A nanobody against a Planctomycetota metallopeptidase family protein

The site on this metallopeptidase family protein from Planctomycetota poses a mixed chemical problem. Acidic and hydrophobic side chains lie together on helices and a short strand, and a partner that covers the greasy groups must also compensate the polar ones for the water they lose. All structures and binding outcomes here are computed predictions, not measurements.

Target: MSEQWSARMRERFDKIVESVLAELPKSIHALLEESPLIVEDFPSDDFMRSLDMDPQNEDLCGLHSGSAITERSVSASGELPETIQIFRRGILDAAGGWDATTDEDGEPMGGESAVEREIRITILHEIGHHFGLSEEDLDRLGYG

Starting nanobody: EVQLVESGGGLVQAGGSLRLSCVASGITLSGIGLAWYRQPPGNERDWVATIKRFYITYADSVKGRFTVSRDNAKNTLYLQMNSLEPEDTATYYCWDYENDIWGQGTLVTVSS

Modelled complex:
Amino acid sequence: MSEQWSARMRERFDKIVESVLAELPKSIHALLEESPLIVEDFPSDDFMRSLDMDPQNEDLCGLHSGSAITERSVSASGELPETIQIFRRGILDAAGGWDATTDEDGEPMGGESAVEREIRITILHEIGHHFGLSEEDLDRLGYG
Amino acid sequence: EVQLVESGGGLVQAGGSLRLSCVASGITLSGIGLAWYRQPPGNERDWVATIKRFYITYADSVKGRFTVSRDNAKNTLYLQMNSLEPEDTATYYCWDYENDIWGQGTLVTVSS
């Protein structure tokens, strides 16, 4: 199976990312200017395994690494740099692909607006971790 | 007048690290898109990474080994290159693709 993404495929996805990022509040823009979002096709197999995930059967939409702003201290300890990543394949799969369709229950899935919605949810989810929100908090706010 | 000036290239052994700098003058780097490209000897320029105001993307060949960052106070773009291999040997350029301005390049040679 080919897993190769073309420049055109990445460009289509990334234009939506840019549009979503432009709509965020200015305080979030300040964060992203210092620590830009990393956009990748998918994580490496070794990285998935380091998270105790199976790269053959699982996928990842986004990742926040490092200390949240509410957990930072003035100590000089060797805390990891904070990064925020999103992954094109995981997001596209979670959205149901580029073509609008219906699932087995007749519910809408896929299409460009579904991809945009999944991108927005993923980005806000990972930014929520920067502010110290738990997975439960993010689910309650609709970013789960 | 906008100029981009790369520096930090040199000779390094395989497995080693280098940090390249691209210093801009005549333009503020915050909020614009810049890219790193490289030209191996006798070959065409290959894309390495792009940094925009809010996001970064990397070529598959360098992901996990190279990191782009920006220091707005110094108006400087960096390329941290780790775990260097002989095939990373190239002249490295920074590029302001919105204004189509290239730096002069800095040579990186990775010996086996």

Numbering runs sequentially along each chain, not by an antibody scheme. Initially the binder's CDR2 loop pairs its backbone with the target strand at L37 and V39. Each design makes swaps in the parent, the best binder so far.

The first design, R53→L/F54→T/Y55→R/I56→Y, is predicted to bind far more loosely, and has no reliable placement. It removes the salt bridge to target E33 and both rings that touch target L21, so several losses could be responsible.

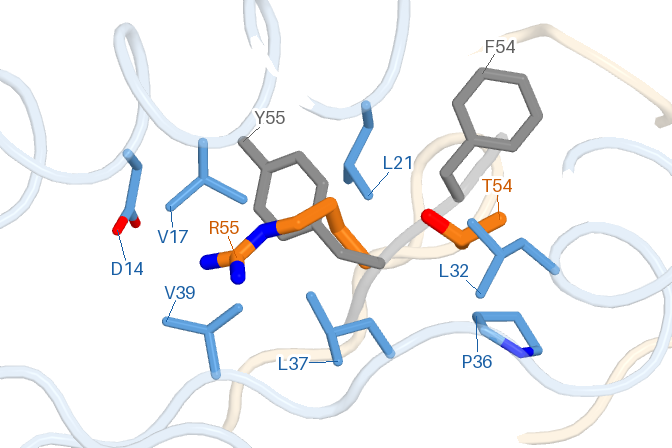
Binder Y55→R/F54→T is laid onto the parent's pose near target L21, L32 and L37, with old side chains gray, new ones orange and target residues blue. Dashes in these pictures mark polar contacts in a single prediction; a bond that most other predictions lack is treated as absent in the text.

F54→Y/T57→Y is a large predicted regression. In the parent, F54 nestles among target L21, H29, L32 and E33, while binder T57 only grazes the surface. Both swaps add bulk, but without a trustworthy complex neither can be singled out.

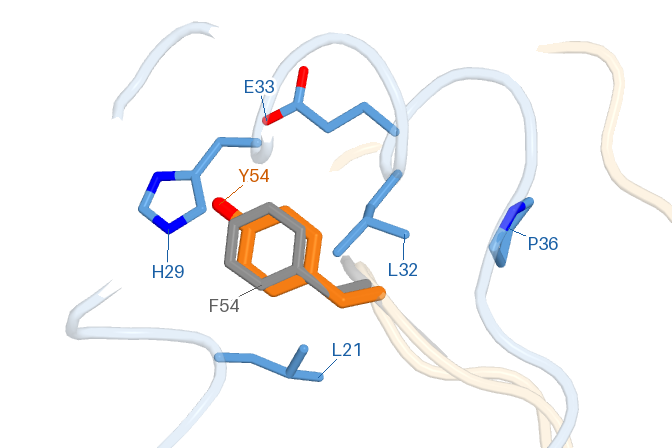
Binder F54→Y is shown with target L21, H29, L32 and E33.

For R53→K/F54→V, the computed outlook is strongly negative, with no dependable pose. Lysine keeps the charge facing target E33, though with fewer hydrogen bond donors, and valine probably cannot fill the space the ring vacates.

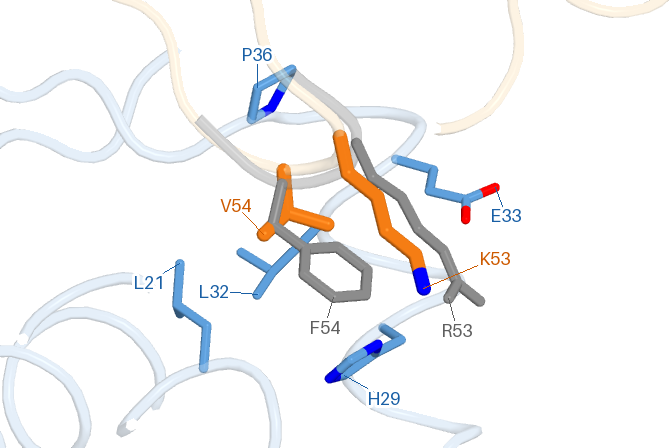
Binder F54→V/R53→K is shown with target L21, H29, L32 and E33.

Following R53→L/Y55→K/T57→V/Y58→I, binding is expected to be far worse. The swaps remove the charge paired with target E33, the hydroxyl bonded to target E18 and the ring against target I38. The new contacts are too uncertain to read.

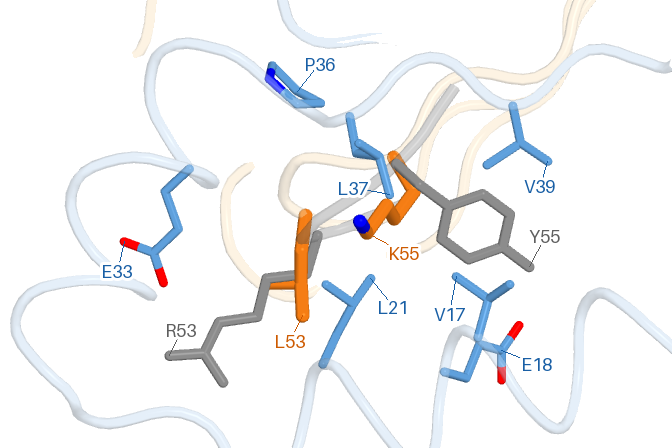
Binder Y55→K/R53→L is laid onto the parent's pose near target E18, L21 and E33.

With I56→Y alone in place, predicted binding falls. Like isoleucine, tyrosine rests against target P36 and keeps the backbone hydrogen bonds to target L37 and V39, so the contacts do not explain the loss.

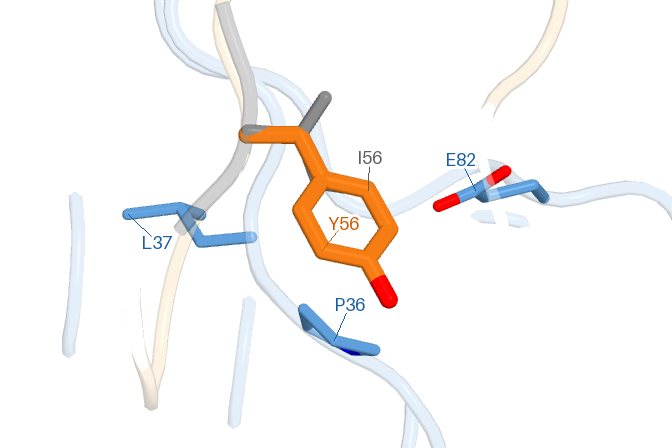
Binder I56→Y is shown with target P36, L37 and E82.

With G31→K applied, modelled binding is enhanced. This CDR1 glycine has no lasting contact, whereas lysine forms a salt bridge with target E33, and framework N72 gains a hydrogen bond to that glutamate's backbone. Added positive charge plausibly suits this acidic stretch of helix. The design becomes the parent.

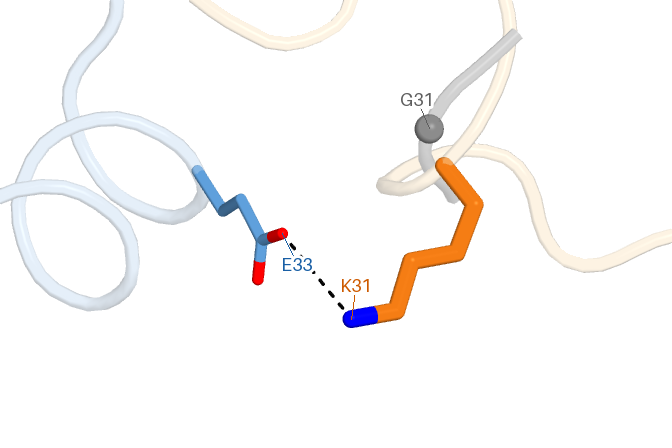
Binder G31→K is shown with target E33.

The sequence containing I56→M/T57→H is predicted to bind more loosely. Methionine preserves the strand pairing and the contacts with target P36 and I38. Threonine sits against target V39 in this parent, but histidine merely brushes V39 and R88. Either that poorer fit or methionine's flexibility could be the cost.

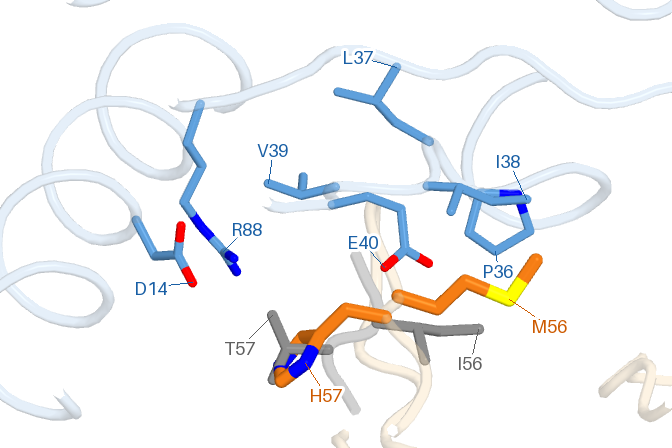
Binder I56→M/T57→H is shown with target P36, I38, V39 and R88.

S30→N/I56→V/T57→Y/Y58→I marks a steep computed regression, with no credible placement. Three consecutive side chains lying along target P36, I38 and V39 change shape together, which may spoil the fit to the strand.

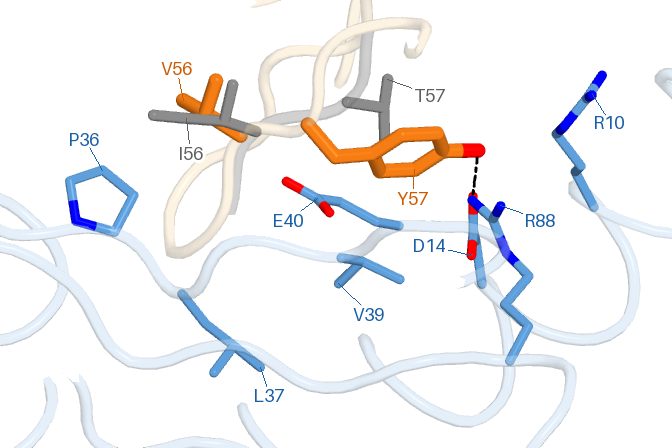
Binder I56→V/T57→Y is shown with target P36, V39 and R88.

The predicted outlook for R53→K/Y58→V is strongly negative. Lysine still touches target E33 but loses arginine's salt bridge, suggesting that geometry matters as well as charge. Valine gives up tyrosine's contact with target I38 and only skims V39. Binder K52 gains contact with target E18, apparently too little to compensate.

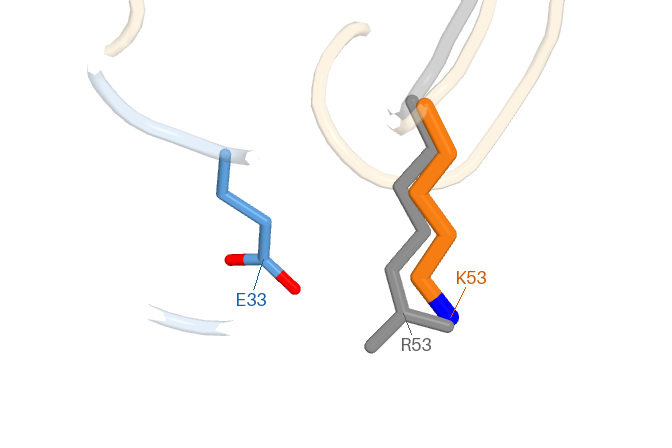
Binder R53→K is shown with target E33.

Following K52→Y/T57→F, the target is expected to be bound far worse, and no reliable complex emerges. Tyrosine cannot replace lysine's salt bridge to target E18, and phenylalanine may be too large for threonine's place beside target V39.

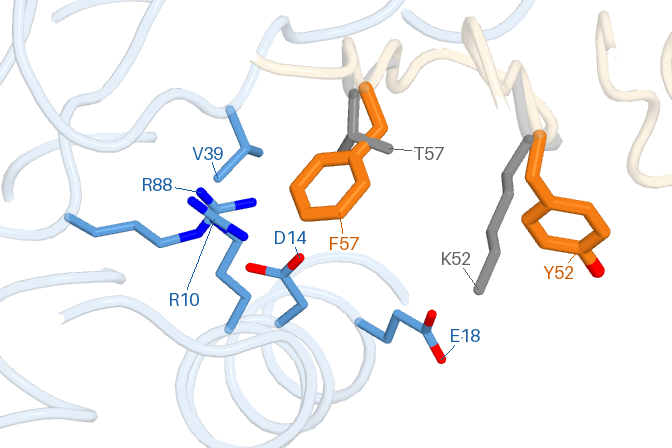
Binder T57→F/K52→Y is laid onto the parent's pose near target E18, V39 and R88.

With only F54→V in place, predicted binding falls sharply and the pose becomes uncertain. This design isolates the position. A short, branched side chain probably cannot span the pocket that target L21, H29, L32 and E33 form around the ring.

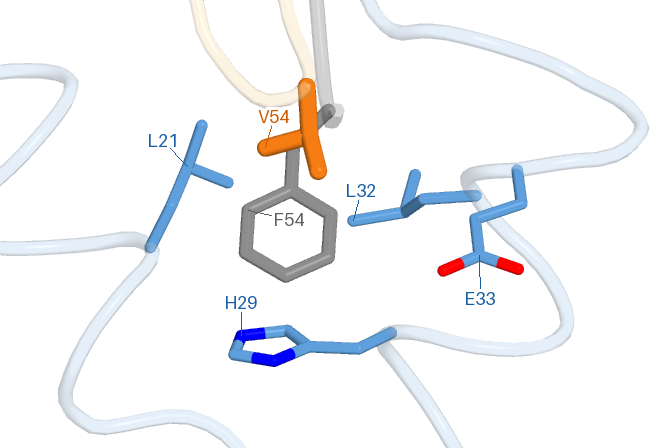
Binder F54→V is shown with target L21, H29, L32 and E33.

With F54→K/Y55→E/I56→H/Y58→L applied, modelled binding is greatly reduced. No dependable pose results, but the parent's arrangement would put lysine in a largely hydrophobic pocket and glutamate beside target E18, both likely penalties.

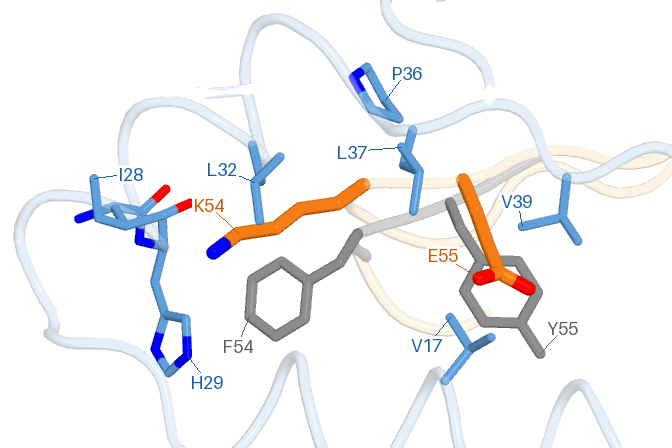
Binder Y55→E/F54→K is laid onto the parent's pose near target V17, H29, L32 and L37.

The sequence containing F54→Y/Y55→S is predicted to bind more tightly. Y54 keeps the pocket contacts, adds target E18 and A22, and hydrogen bonds to target H29. Serine gives up the old ring's contacts with target L21 and V39 but retains a hydrogen bond to E18, which now also bonds to the binder backbone at 54 and 55. A smaller residue at 55 may let the loop settle around this carboxylate, though the swaps are not tested separately.

Nearby, binder K52 moves its salt bridge from target E18 to E11, and binder T57 bonds to the backbone of target V39, while binder R53 and N72 lose some contact with target E33. Both swaps are carried forward.

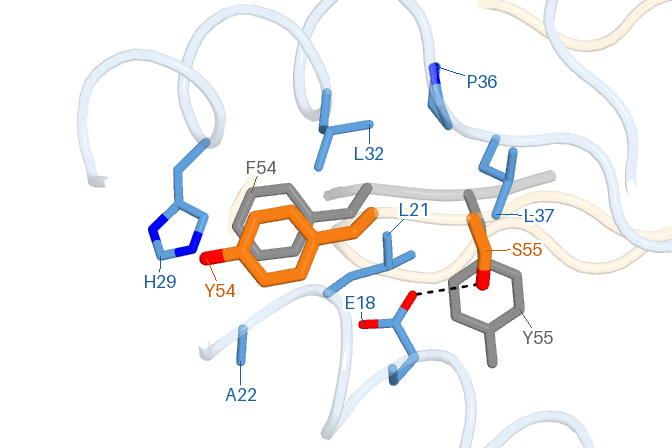
Binder F54→Y/Y55→S is shown with target E18, L21, A22 and H29.

L34→N/R53→P/Y54→F/S55→Y is a large predicted regression from this new parent. The original rings return at 54 and 55, and the loop's backbone bonds to target E18 vanish. Proline also forfeits the salt bridge to target E33. Binder position 34 has no steady target contact before or after, so any effect there is probably indirect.

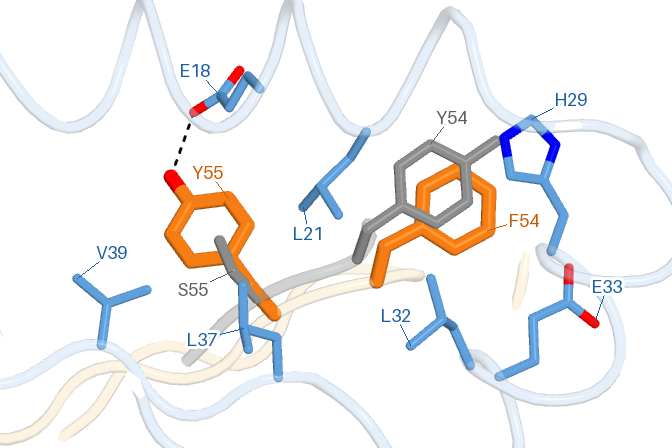
Binder Y54→F/S55→Y is shown with target E18, L21, H29 and V39.

For L29→V/Y54→F/S55→T/T57→S, the computed outlook is positive. Phenylalanine loses the hydrogen bond to target H29 yet keeps the pocket contacts and the backbone bond to target E18, suggesting that this arrangement depends on a small neighbor more than on tyrosine's hydroxyl. Threonine at 55 retains serine's bonds to E18 and, with its extra methyl group, meets target V17 and V39 in place of L37.

Serine at 57 no longer leans on target V39 but still bonds to its backbone and to target R88. Binder position 29 stays off the interface, and binder R53 regains close contact with target E33. No single swap can take the credit, and all four enter the parent.

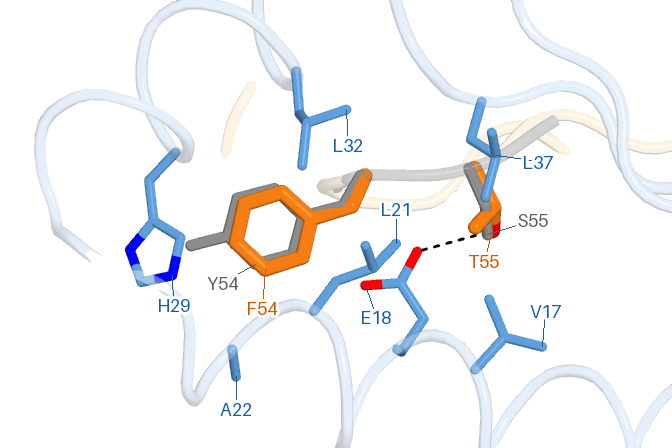
Binder Y54→F/S55→T is shown with target V17, E18, L21 and H29.

Following S30→A/F54→L/I56→L/Y58→D, binding is expected to be far worse. Leucine at 54 stays in the pocket but no longer reaches target A22 or E33, and leucine at 56 keeps the strand pairing but loses target P36. Aspartate trades the contact with target I38 for a probably repulsive approach to target E40. Alanine loses only a glancing contact with target E33.

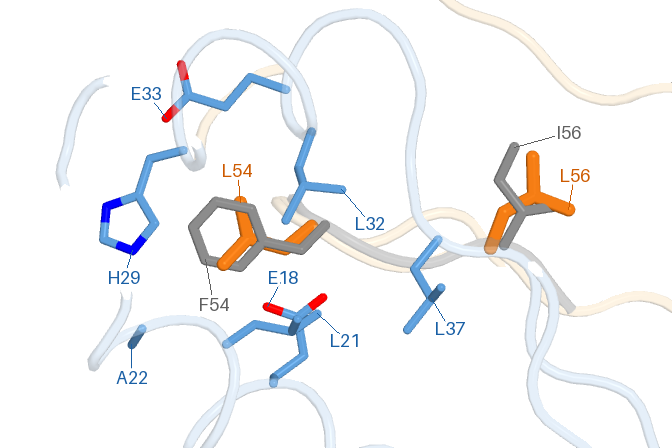
Binder F54→L/I56→L is shown with target L21, A22, E33 and L37.

With S30→D/F54→L/I56→V/Y58→K in place, predicted binding falls steeply, leaving no trustworthy pose. Both aromatic rings are again missing, and aspartate would sit near target E33. Any of these changes could contribute.

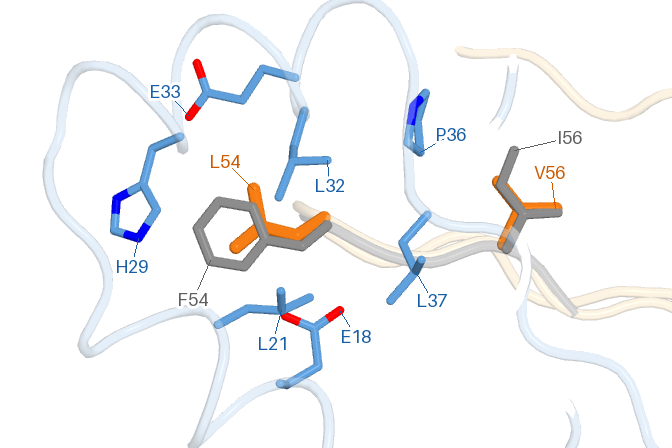
Binder F54→L/I56→V is shown with target L21, H29, L32 and P36.

The best design overall therefore carries L29→V/G31→K/Y55→T/T57→S relative to the start. It is predicted to bind far better than the starting nanobody, and its interface is modelled with confidence.

Final nanobody: EVQLVESGGGLVQAGGSLRLSCVASGITVSKIGLAWYRQPPGNERDWVATIKRFTISYADSVKGRFTVSRDNAKNTLYLQMNSLEPEDTATYYCWDYENDIWGQGTLVTVSS

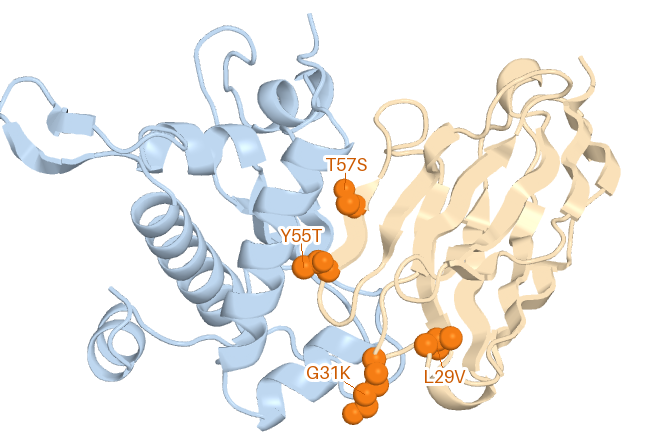
The final complex shows the target in pale blue and the binder in pale orange, with side chains that differ from the start as orange spheres.

The predictions favor a binder whose CDR2 pairs its backbone with target L37 and V39 and places an aromatic ring, phenylalanine or tyrosine, at 54 among target L21, H29 and L32. They favor small hydroxyl residues at 55 and 57, facing target E18 and R88, with isoleucine at 56 against target P36 and tyrosine at 58 against target I38. Around this core, binder K52 and R53 answer target E11 and E33. Lysine at 31 helps when introduced, although its salt bridge is not among the final contacts. The predictions disfavor a nonaromatic residue at 54 and tyrosine at 56. Less certainly, because the swaps come in groups, they also disfavor rings at 57, acidic residues facing the target's glutamates, and the loss of binder K52, R53 or Y58.